The starting design is a 120-residue nanobody directed at U2 small nuclear RNA auxiliary factor 1, a pre-mRNA splicing factor. It sits across a helical surface of the target and an adjoining loop. Structures and outcomes alike come from computation, and none has been measured experimentally.

Target sequence: ISETISSCFLTSTVNCSFYFKIGACRHGDRCSRLHNRPTFSQTIALLNIYRNPQNSAQSADGINAVSDVEMQEHYDEFFEEVFTEMEEKYGEVEEMNVCDNLGDHLVGNVYVKFRREEDAEKAVLNLNNRWFNGQPIHAELSPVTDFREACCRQYEMGECTRGGFCNFMHLKPISRELRRELYGRRRKRHRSRSRSRERRSRSRDRNRGGGGGRDRERRRSRDRERSGRF

Starting nanobody: QVQLVESGGGLVQPGGSLRLSCAASGFTFSKRVMSWVRQAPGEGFEWVSSISPRGIASDGDSAKGRFTTSRDDAKNTLYLQMSNLQPEDTGVYYCATAEGSFDLFTIASWGQGTQVTVSS

Computed backbone of the complex, before any changes:
Amino acid sequence: ISETISSCFLTSTVNCSFYFKIGACRHGDRCSRLHNRPTFSQTIALLNIYRNPQNSAQSADGINAVSDVEMQEHYDEFFEEVFTEMEEKYGEVEEMNVCDNLGDHLVGNVYVKFRREEDAEKAVLNLNNRWFNGQPIHAELSPVTDFREACCRQYEMGECTRGGFCNFMHLKPISRELRRELYGRRRKRHRSRSRSRERRSRSRDRNRGGGGGRDRERRRSRDRERSGRF
Amino acid sequence: QVQLVESGGGLVQPGGSLRLSCAASGFTFSKRVMSWVRQAPGEGFEWVSSISPRGIASDGDSAKGRFTTSRDDAKNTLYLQMSNLQPEDTGVYYCATAEGSFDLFTIASWGQGTQVTVSS
């Protein structure tokens, strides 16, 4: 019965290297190679949730993040709001990145890598019932494991010749002040069992410490979430 | 108590313009996201726009290119300048506020709305 659909045999059995590395491919669903969606991942993608007002008038030299203080403040506000919401509702965020690409495969995407895969799975299920600025959120798991491999190094240097349609992620930077606030070692003034990571140069060991005792208190304060561990 | 009072609605011919206002009180207006939401007769709610505390607007599909959202923090007032109005824009326009951009329809405080009618 489930035979074989002969049209399925036309698809390639070779994995798409871009989908494997980046979680996205500019050919999208039309790609002739396999896009194996992950069953488990630390990383989620929020599809096309960021709208960069500068995308329609790309500057000639690509220095947008430096030359427009108002746009940087706008972007920092967006980033902080999303980052904070992900940590408060779903769990510790190891890394968050926003794509500045113009191609449909990456435009406006926000990638959130949680420390725990369980938090990423919970986030996808919950976020798909939520809205941002009155529009439905579209969330999915992403196979991206290492953003250093997913990003375009040439874009980071201001030299990417493929522009907004590059297959690699063009990661939009936040201000140094916000980076310190979200990832630094500074203590938050309202520490409500904060899972914020400190922003020190020795960041590796700090990322592990945030998870331990929060499940109990969360469970006590909310009836809407039952921990599956019990 | 949060209070939001919309005004400026009315009857206008297709192609016309209206400016809606929303007077706010009972909260720190300058720290809140403000939004416009509309409801056509017999339809669900449609997000029109939001504006951040810094004055940066985000527009829904129906508003792009025709409506401009602004705020005046000194007067605690939100504005919606609507141009080139069409019959499909007919409905009740609500002012809403929340602390952020997530889940506006379920966590926002709402005004009572002002009627906009576009007909010849």
């Amino acid at each position: 019965i489930s035979e074989t659909i002969s049209s399925c045999f036309l698809t390639s059995t070779v994995n798409c290297s871009f989908y494997f590395k980046i979680g996205a491919c500019r050919h999208g669903d039309r790609c002739s190679r396999l896009h194996n969606r992950p069953t488990f991942s630390q990383t989620i993608a929020l599809l096309n949730i960021y709208r960069n007002p500068q995308n329609s008038a790309q500057s000639a030299d690509g220095i947008n993040a430096v030359s427009d203080v108002e746009m940087q403040e706008h972007y920092d506000e967006f980033f902080e709001e999303v980052f904070t919401e992900m940590e408060e509702k779903y769990g510790e965020v190891e890394e968050m990145n926003v794509c500045d690409n113009l191609g449909d495969h990456l435009v406006g995407n926000v990638y959130v890598k949680f420390r725990r895969e369980e938090d990423a799975e919970k986030a996808v299920l919950n976020l798909n019932n939520r809205w941002f600025n009155g529009q439905p959120i579209h969330a999915e798991l992403s196979p991206v494991t290492d953003f250093r491999e997913a990003c375009c190094r040439q874009y980071e240097m201001g030299e990417c010749t493929r522009g907004g349609f590059c297959n690699f992620m063009h990661l939009k930077p936040i201000s140094r002040e916000l980076r310190r606030e979200l990832y630094g070692r500074r203590r938050k003034r309202h520490r409500s069992r904060s899972r914020s990571r400190e922003r020190r140069s020795r960041s590796r060991d700090r990322n592990r410490g945030g998870g331990g005792g929060r499940d109990r208190e969360r469970r006590r304060s909310r009836d809407r979430e039952r921990s599956g561990r019990f | 108590q949060v209070q939001l009072v919309e005004s400026g609605g009315g009857l206008v011919q297709p192609g016309g313009s209206l400016r809606l206002s929303c007077a706010a009180s009972g909260f720190t207006f300058s720290k809140r996201v403000m939004s416009w939401v509309r409801q056509a007769p017999g339809e669900g709610f449609e997000w029109v726009s939001s504006i951040s505390p810094r004055g940066i607007a985000s527009d829904g599909d129906s508003a792009k290119g025709r409506f401009t959202t602004s705020r005046d923090d000194a007067k605690n007032t939100l504005y919606l300048q609507m141009s080139n109005l069409q019959p499909e824009d007919t409905g009740v326009y609500y002012c809403a506020t929340a602390e952020g951009s997530f889940d506006l329809f379920t966590i926002a405080s709402w005004g009572q709305g002002t009627q906009v009618t576009v007909s010849s």

Residues are numbered sequentially along each chain, not by an antibody scheme. In the binder's CDR3, F102 lies among target residues E81, V82, E85, M86, R130, F132 and I137. Binder S101 hydrogen-bonds to target E81 and N133, while binder D103 forms a salt bridge with target R130 and hydrogen bonds with the backbone of W131. Binder F105 rests against target G134.

CDR2 faces an acidic stretch of helix. Binder R54 forms salt bridges with target E73 and E77, S52 hydrogen-bonds to target E77, and I56 touches target H74. From the framework, W47 covers target N133, G134 and Q135. Each variant is made from, and compared with, the best design so far, called the baseline.

## Variant 1: F102R+D103S

Predicted binding strength for F102R+D103S is far lower than for the baseline. The variant cannot be placed reliably, so any explanation rests on the old contacts. Arginine brings a charge toward target V82, M86 and I137, which probably suit a phenyl ring better, and serine cannot keep the salt bridge to target R130.

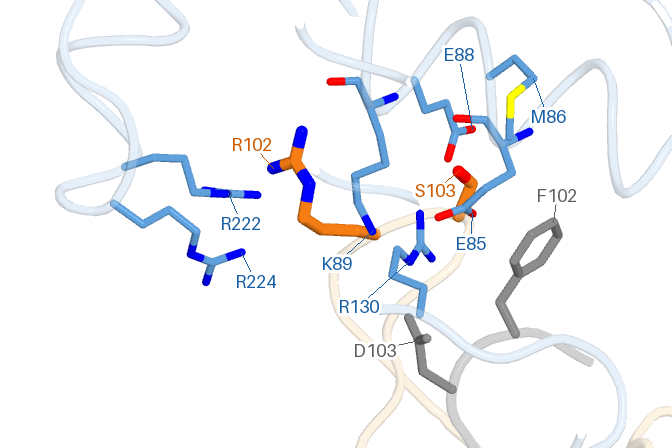
F102R+D103S overlaid on the baseline pose near target E85, M86 and R130, with old side chains gray, new ones orange and target residues blue. Here and below, any dashes link polar atoms that lie close in one sampled model; the text counts only contacts that most of the models share.

## Variant 2: S101N+F102R

For S101N+F102R, the prediction is a large impairment, with no dependable pose. Binder D103 is retained this time, but that is not enough. Although target E81 and E85 might seem to invite an arginine, the site they border is largely nonpolar. The bulkier residue at binder position 101 may also contribute.

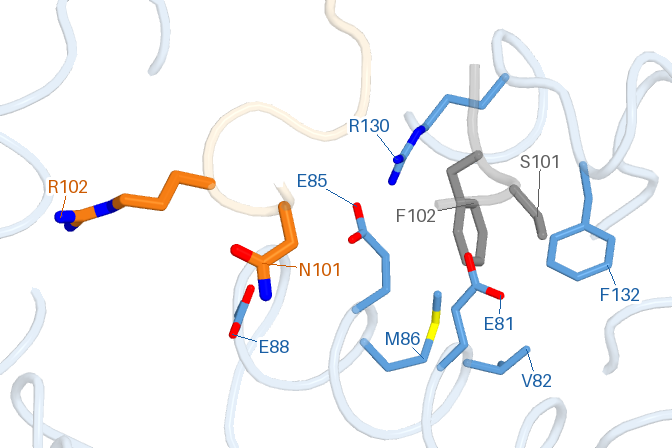
S101N+F102R overlaid on the baseline pose, with target E81, E85, M86 and F132.

## Variant 3: F102Y+D103G

According to the model, F102Y+D103G probably lowers affinity sharply. Its new contacts are unresolved. Tyrosine keeps the ring but adds a hydroxyl that may be hard to bury, while glycine removes the carboxylate paired with target R130 and may loosen CDR3.

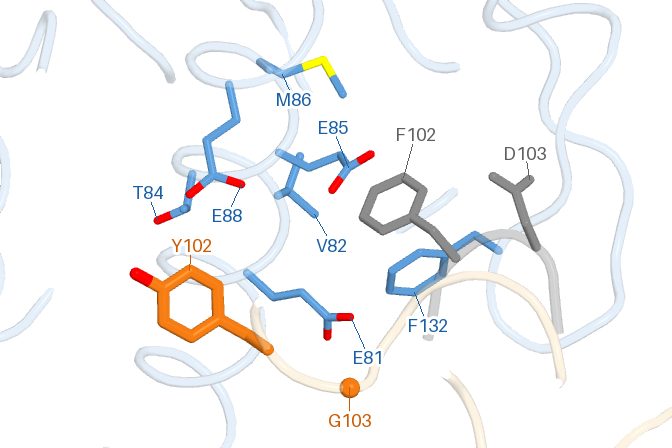
F102Y+D103G superimposed on the baseline pose beside target V82, E85, M86 and F132.

## Variant 4: S50Y+S101G

Against the baseline, S50Y+S101G is expected to bind much more weakly, and no clear binding mode emerges. Binder S50, in CDR2, only grazes target N133, and there may be too little room for tyrosine. Glycine at binder position 101 removes the hydroxyl that bonds to target E81 and N133.

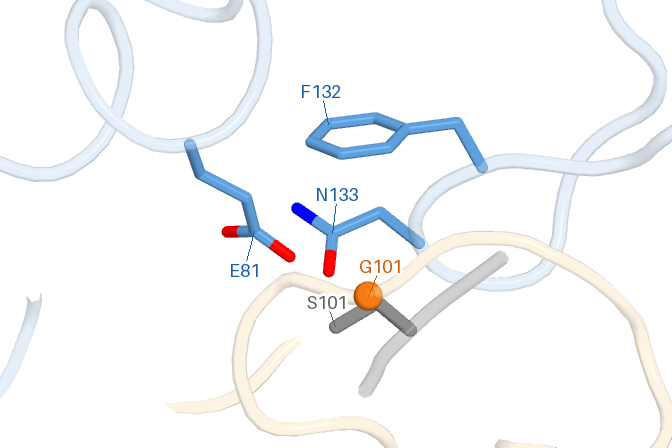
S101G with target E81, F132 and N133.

## Variant 5: R54D+D103N

Introducing R54D+D103N greatly decreases predicted affinity. The pose is uncertain, but charge offers a plausible reason. Aspartate at binder position 54 would face the like charges of target E73 and E77, and asparagine at 103 keeps the shape of aspartate without the charge that attracts target R130.

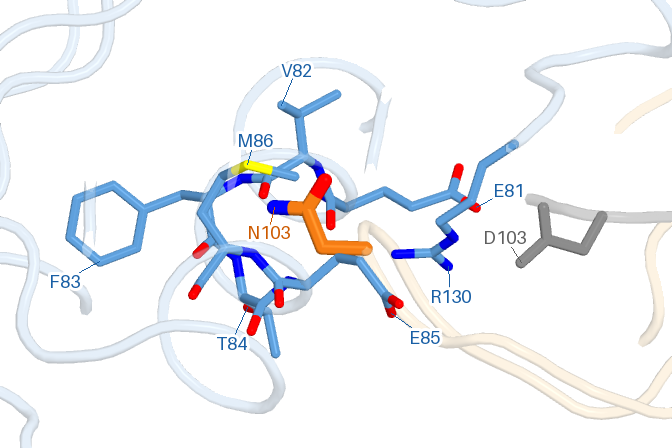
D103N overlaid on the baseline pose, with target E81, E85 and R130.

## Variant 6: D103V+F105E

Computed binding for D103V+F105E appears far weaker than for the baseline, and its placement is unreliable. Valine can make none of the polar side-chain contacts to target R130 and W131. Glutamate replaces a flat ring lying on target G134 with a charged group that probably prefers water.

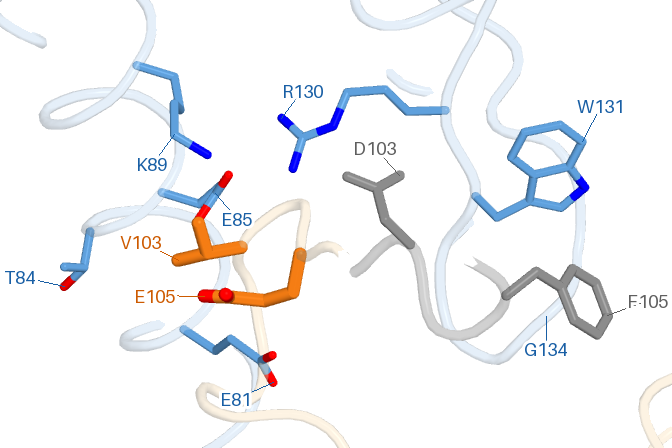
D103V+F105E superimposed on the baseline pose near target R130, W131 and G134.

## Variant 7: F102I+L104Y

F102I+L104Y is predicted to be a severe impairment, again without a trustworthy pose. Isoleucine is hydrophobic, but its branched shape may not fill the space the ring occupies by target M86 and F132. Binder L104 has no consistent target contact in the baseline, though a tyrosine there could still disturb CDR3.

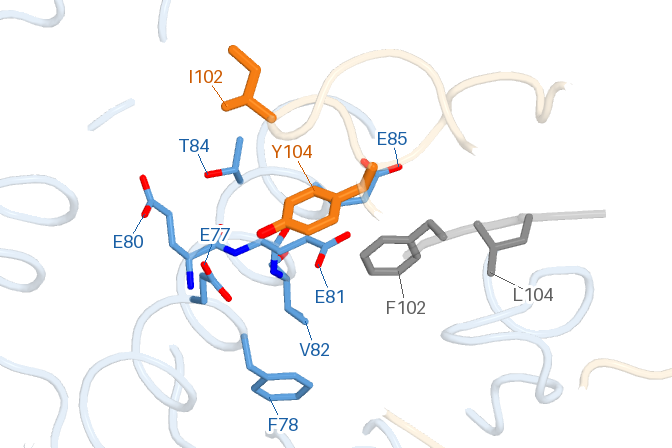
F102I+L104Y overlaid on the baseline pose beside target E77, E81, V82 and E85.

## Variant 8: I56T+F102Y

In the model, I56T+F102Y probably cuts affinity steeply, and the binder finds no convincing position. Threonine offers target H74 less nonpolar surface than isoleucine does, and tyrosine again adds polarity near target V82, M86 and I137. The two costs cannot be separated.

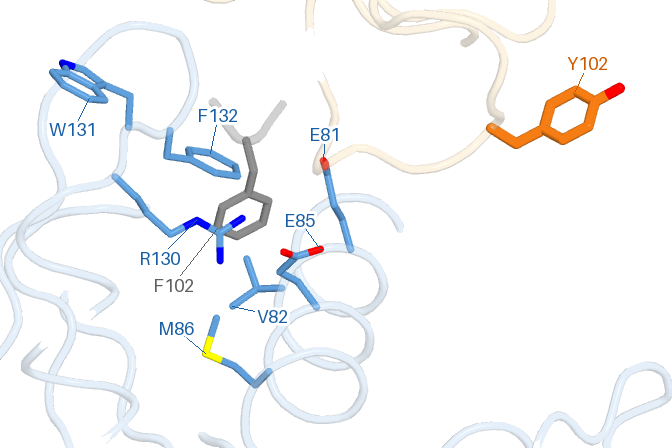
F102Y overlaid on the baseline pose among target V82, M86, R130 and F132.

## Variant 9: S58L+F102K

Compared with the baseline, S58L+F102K is predicted to bind far less tightly. Its contacts cannot be assigned. Binder S58, in CDR2, only brushes target N133, so the likelier cost is exchanging the well-enclosed ring of binder F102 for a flexible, charged lysine.

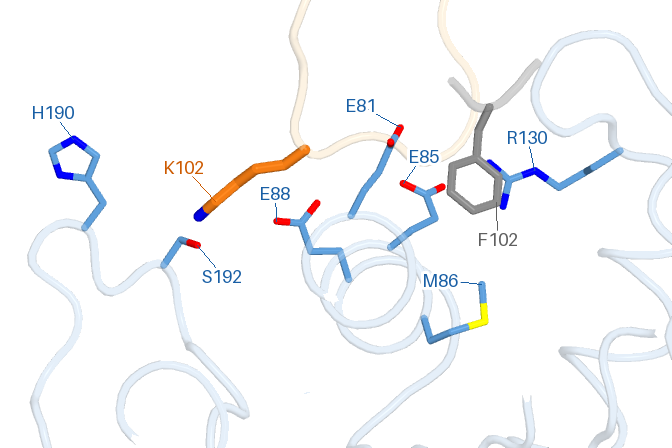
F102K superimposed on the baseline pose with target E81, E85, M86 and R130.

## Variant 10: S52L+D103N

Putting S52L+D103N into the binder greatly reduces its computed affinity and leaves the pose in doubt. Leucine cannot make the serine's hydrogen bond to target E77, and asparagine gives up the salt bridge to target R130. The pair probably weakens the CDR2 and CDR3 contacts at once.

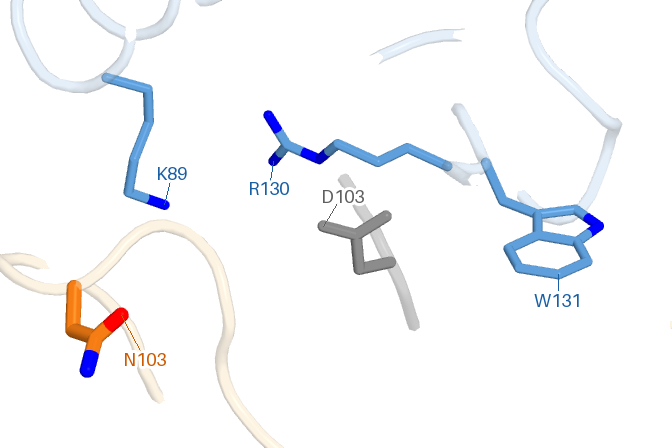
D103N with target K89, R130 and W131.

## Variant 11: R54H+F105Y

Predicted binding strength for R54H+F105Y is higher than for the baseline. Binder H54 gives up the arginine's salt bridges but lies against target H74 and hydrogen-bonds to target E77. Binder Y105 keeps the contact with target G134, adds a hydrogen bond to its backbone and reaches target W131.

The pose shifts, and binder W47 gains a hydrogen bond to the backbone of target N133. Better fit may outweigh the lost charge pairing, although neither replacement can be credited alone. Both are carried forward as the new baseline.

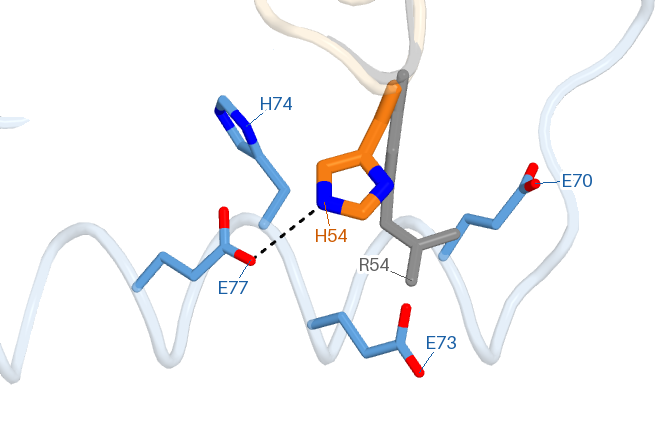
R54H with target E70, E73, H74 and E77, the earlier binder overlaid on the new pose.

## Variant 12: I56D+Y105K

For I56D+Y105K, the expected result is a large impairment, with no reliable placement. In the shifted baseline, binder I56 nestles against target P53, V66, M71 and H74, a mostly nonpolar patch that probably disfavors aspartate. Lysine removes the ring that meets target W131 and G134.

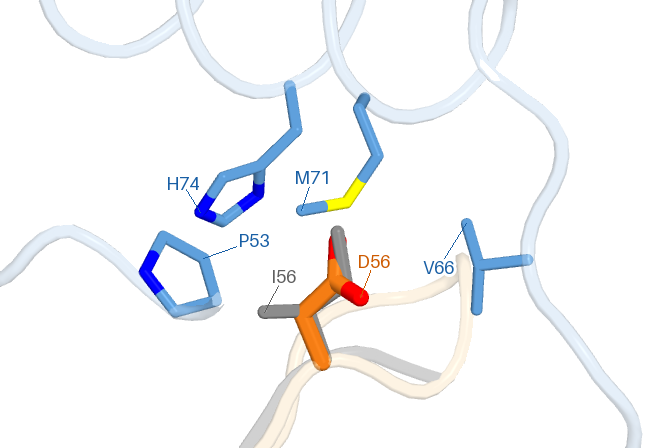
I56D overlaid on the baseline pose among target P53, V66, M71 and H74.

## Variant 13: S50W+F102Y

The model suggests that S50W+F102Y lowers affinity drastically, and it yields no firm pose. Tryptophan may crowd target N133, which the small serine only skims. The hydroxyl at binder position 102 may also fit poorly near target V82 and M86.

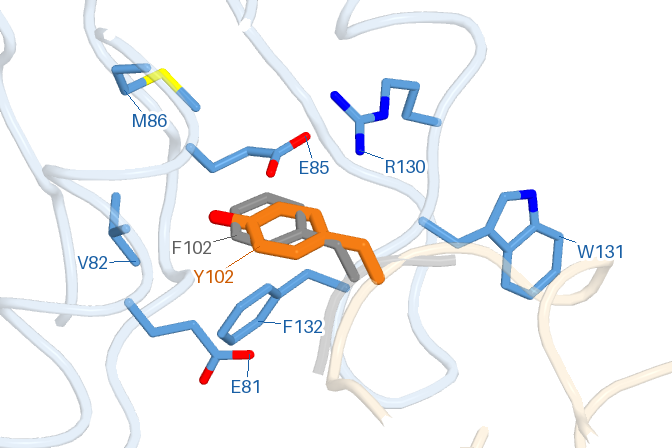
F102Y with target V82, E85, M86 and F132.

## Variant 14: H54Q+I56N

Relative to the baseline, H54Q+I56N is computed to bind much more weakly. The pose moves, neither new side chain keeps a steady target contact, and binder W47 loses its hydrogen bond to target N133. The polar amides seem unable to replace the packing of histidine and isoleucine around target H74.

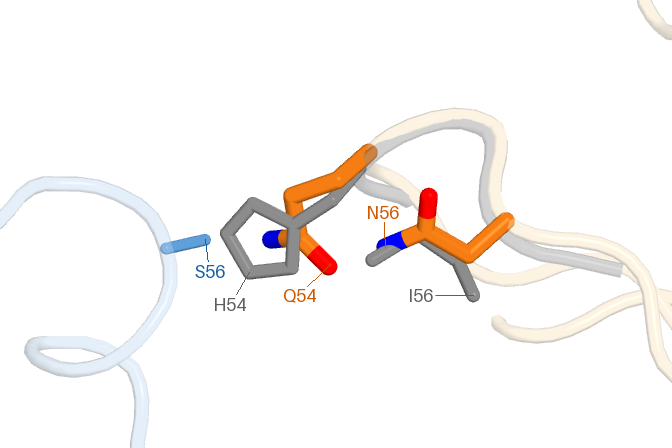
H54Q+I56N with target S56, the earlier binder overlaid on the new pose.

## Variant 15: G100T+I107Q

Introducing G100T+I107Q into CDR3 greatly increases predicted affinity. Where glycine hardly reaches target E81, binder T100 hydrogen-bonds to it, and threonine may also stiffen the loop. Binder position 107 has no persistent target contact before or after, so contacts do not reveal its role.

As the pose adjusts, binder H54 gains packing against target E73, and binder W47 loses its hydrogen bond to target N133. The new bond to target E81 is a plausible source of the gain, but it is not tested alone. Both replacements join the baseline.

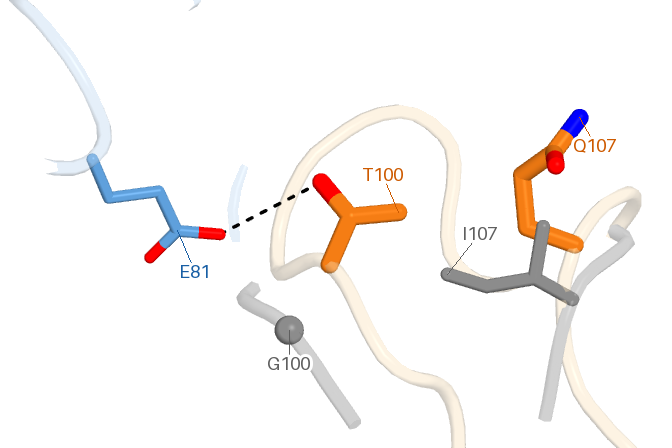
G100T+I107Q with target E81.

## Variant 16: K31R+L104P

Modelled binding for K31R+L104P appears weaker than for the baseline. Binder position 31, in CDR1, makes no lasting target contact as lysine or arginine. Binder P104 gains contact with target N133, but the pose shifts: binder W47 no longer rests on that residue, and binder Y105 loses both its packing and its hydrogen bond with target G134. Proline may reshape CDR3 at its neighbor's expense.

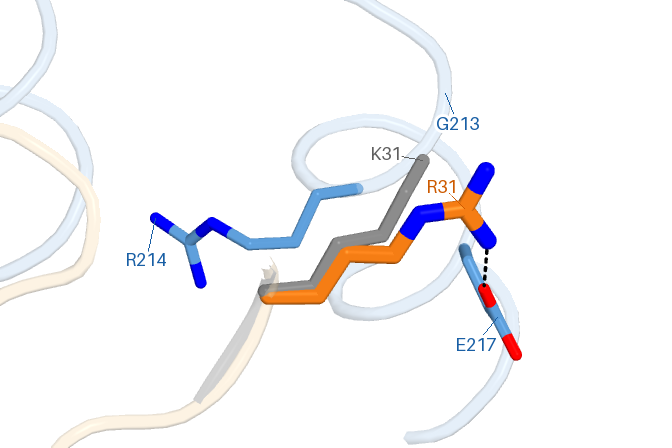
K31R with target G213, R214 and E217, the earlier binder overlaid on the new pose.

## Variant 17: S101N+F102Y

For S101N+F102Y, the prediction is an impairment. Binder N101 keeps the serine's hydrogen bonds and adds packing against target E81 and N133. In the shifted pose, however, binder Y102 lacks the phenylalanine's contacts with target V82 and R130, and binder T100 loses its bond to target E81. The larger side chains may keep the loop from seating fully.

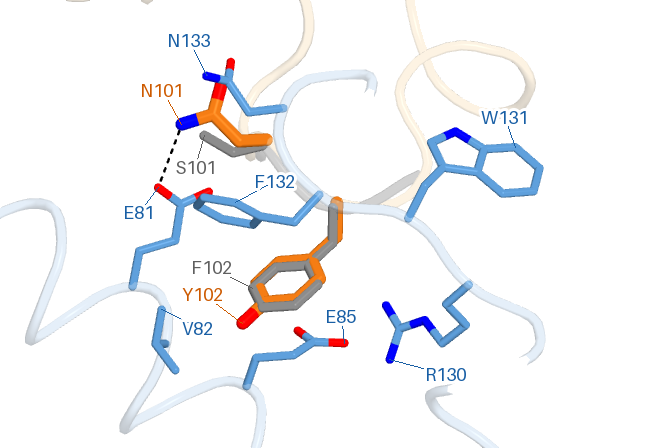
S101N+F102Y with target E81, V82, R130, F132 and N133.

## The resulting design

The best design overall is variant 15, which carries R54H+G100T+F105Y+I107Q. It is predicted to bind far better than the starting nanobody, and its interface is modelled with confidence.

Final sequence: QVQLVESGGGLVQPGGSLRLSCAASGFTFSKRVMSWVRQAPGEGFEWVSSISPHGIASDGDSAKGRFTTSRDDAKNTLYLQMSNLQPEDTGVYYCATAETSFDLYTQASWGQGTQVTVSS

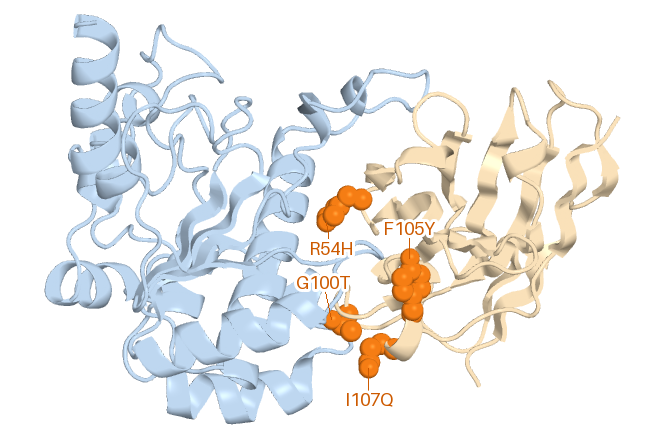
The whole final complex, with the target pale blue, the binder pale orange and side chains that differ from the start as orange spheres.

## What the target favors

The predictions favor a CDR3 that joins the target's helix and loop. At its center, binder F102 fills the site around target V82, M86, F132 and I137. Small hydroxyl-bearing residues, binder T100 and S101, engage target E81. Binder D103 supplies a negative charge for target R130, and binder Y105 offers a ring and a hydroxyl to the target loop at W131 and G134. Framework W47 covers the same loop.

In CDR2, the favored residues are S52, which now hydrogen-bonds to target H74, and H54, which both packs against the helix and bonds to target E77. A hydrophobic I56 meets target P53, I63, V66 and H74. Salt bridges to this acidic helix appear dispensable.

The predictions disfavor every tested variant that replaces binder F102 or D103, even conservatively. They also argue against polar residues at binder position 56, charges at 105, aspartate at 54, proline at 104 and bulky groups at 50 or 52. Because all replacements come in pairs, these preferences are inferences, best supported for phenylalanine at 102 and aspartate at 103.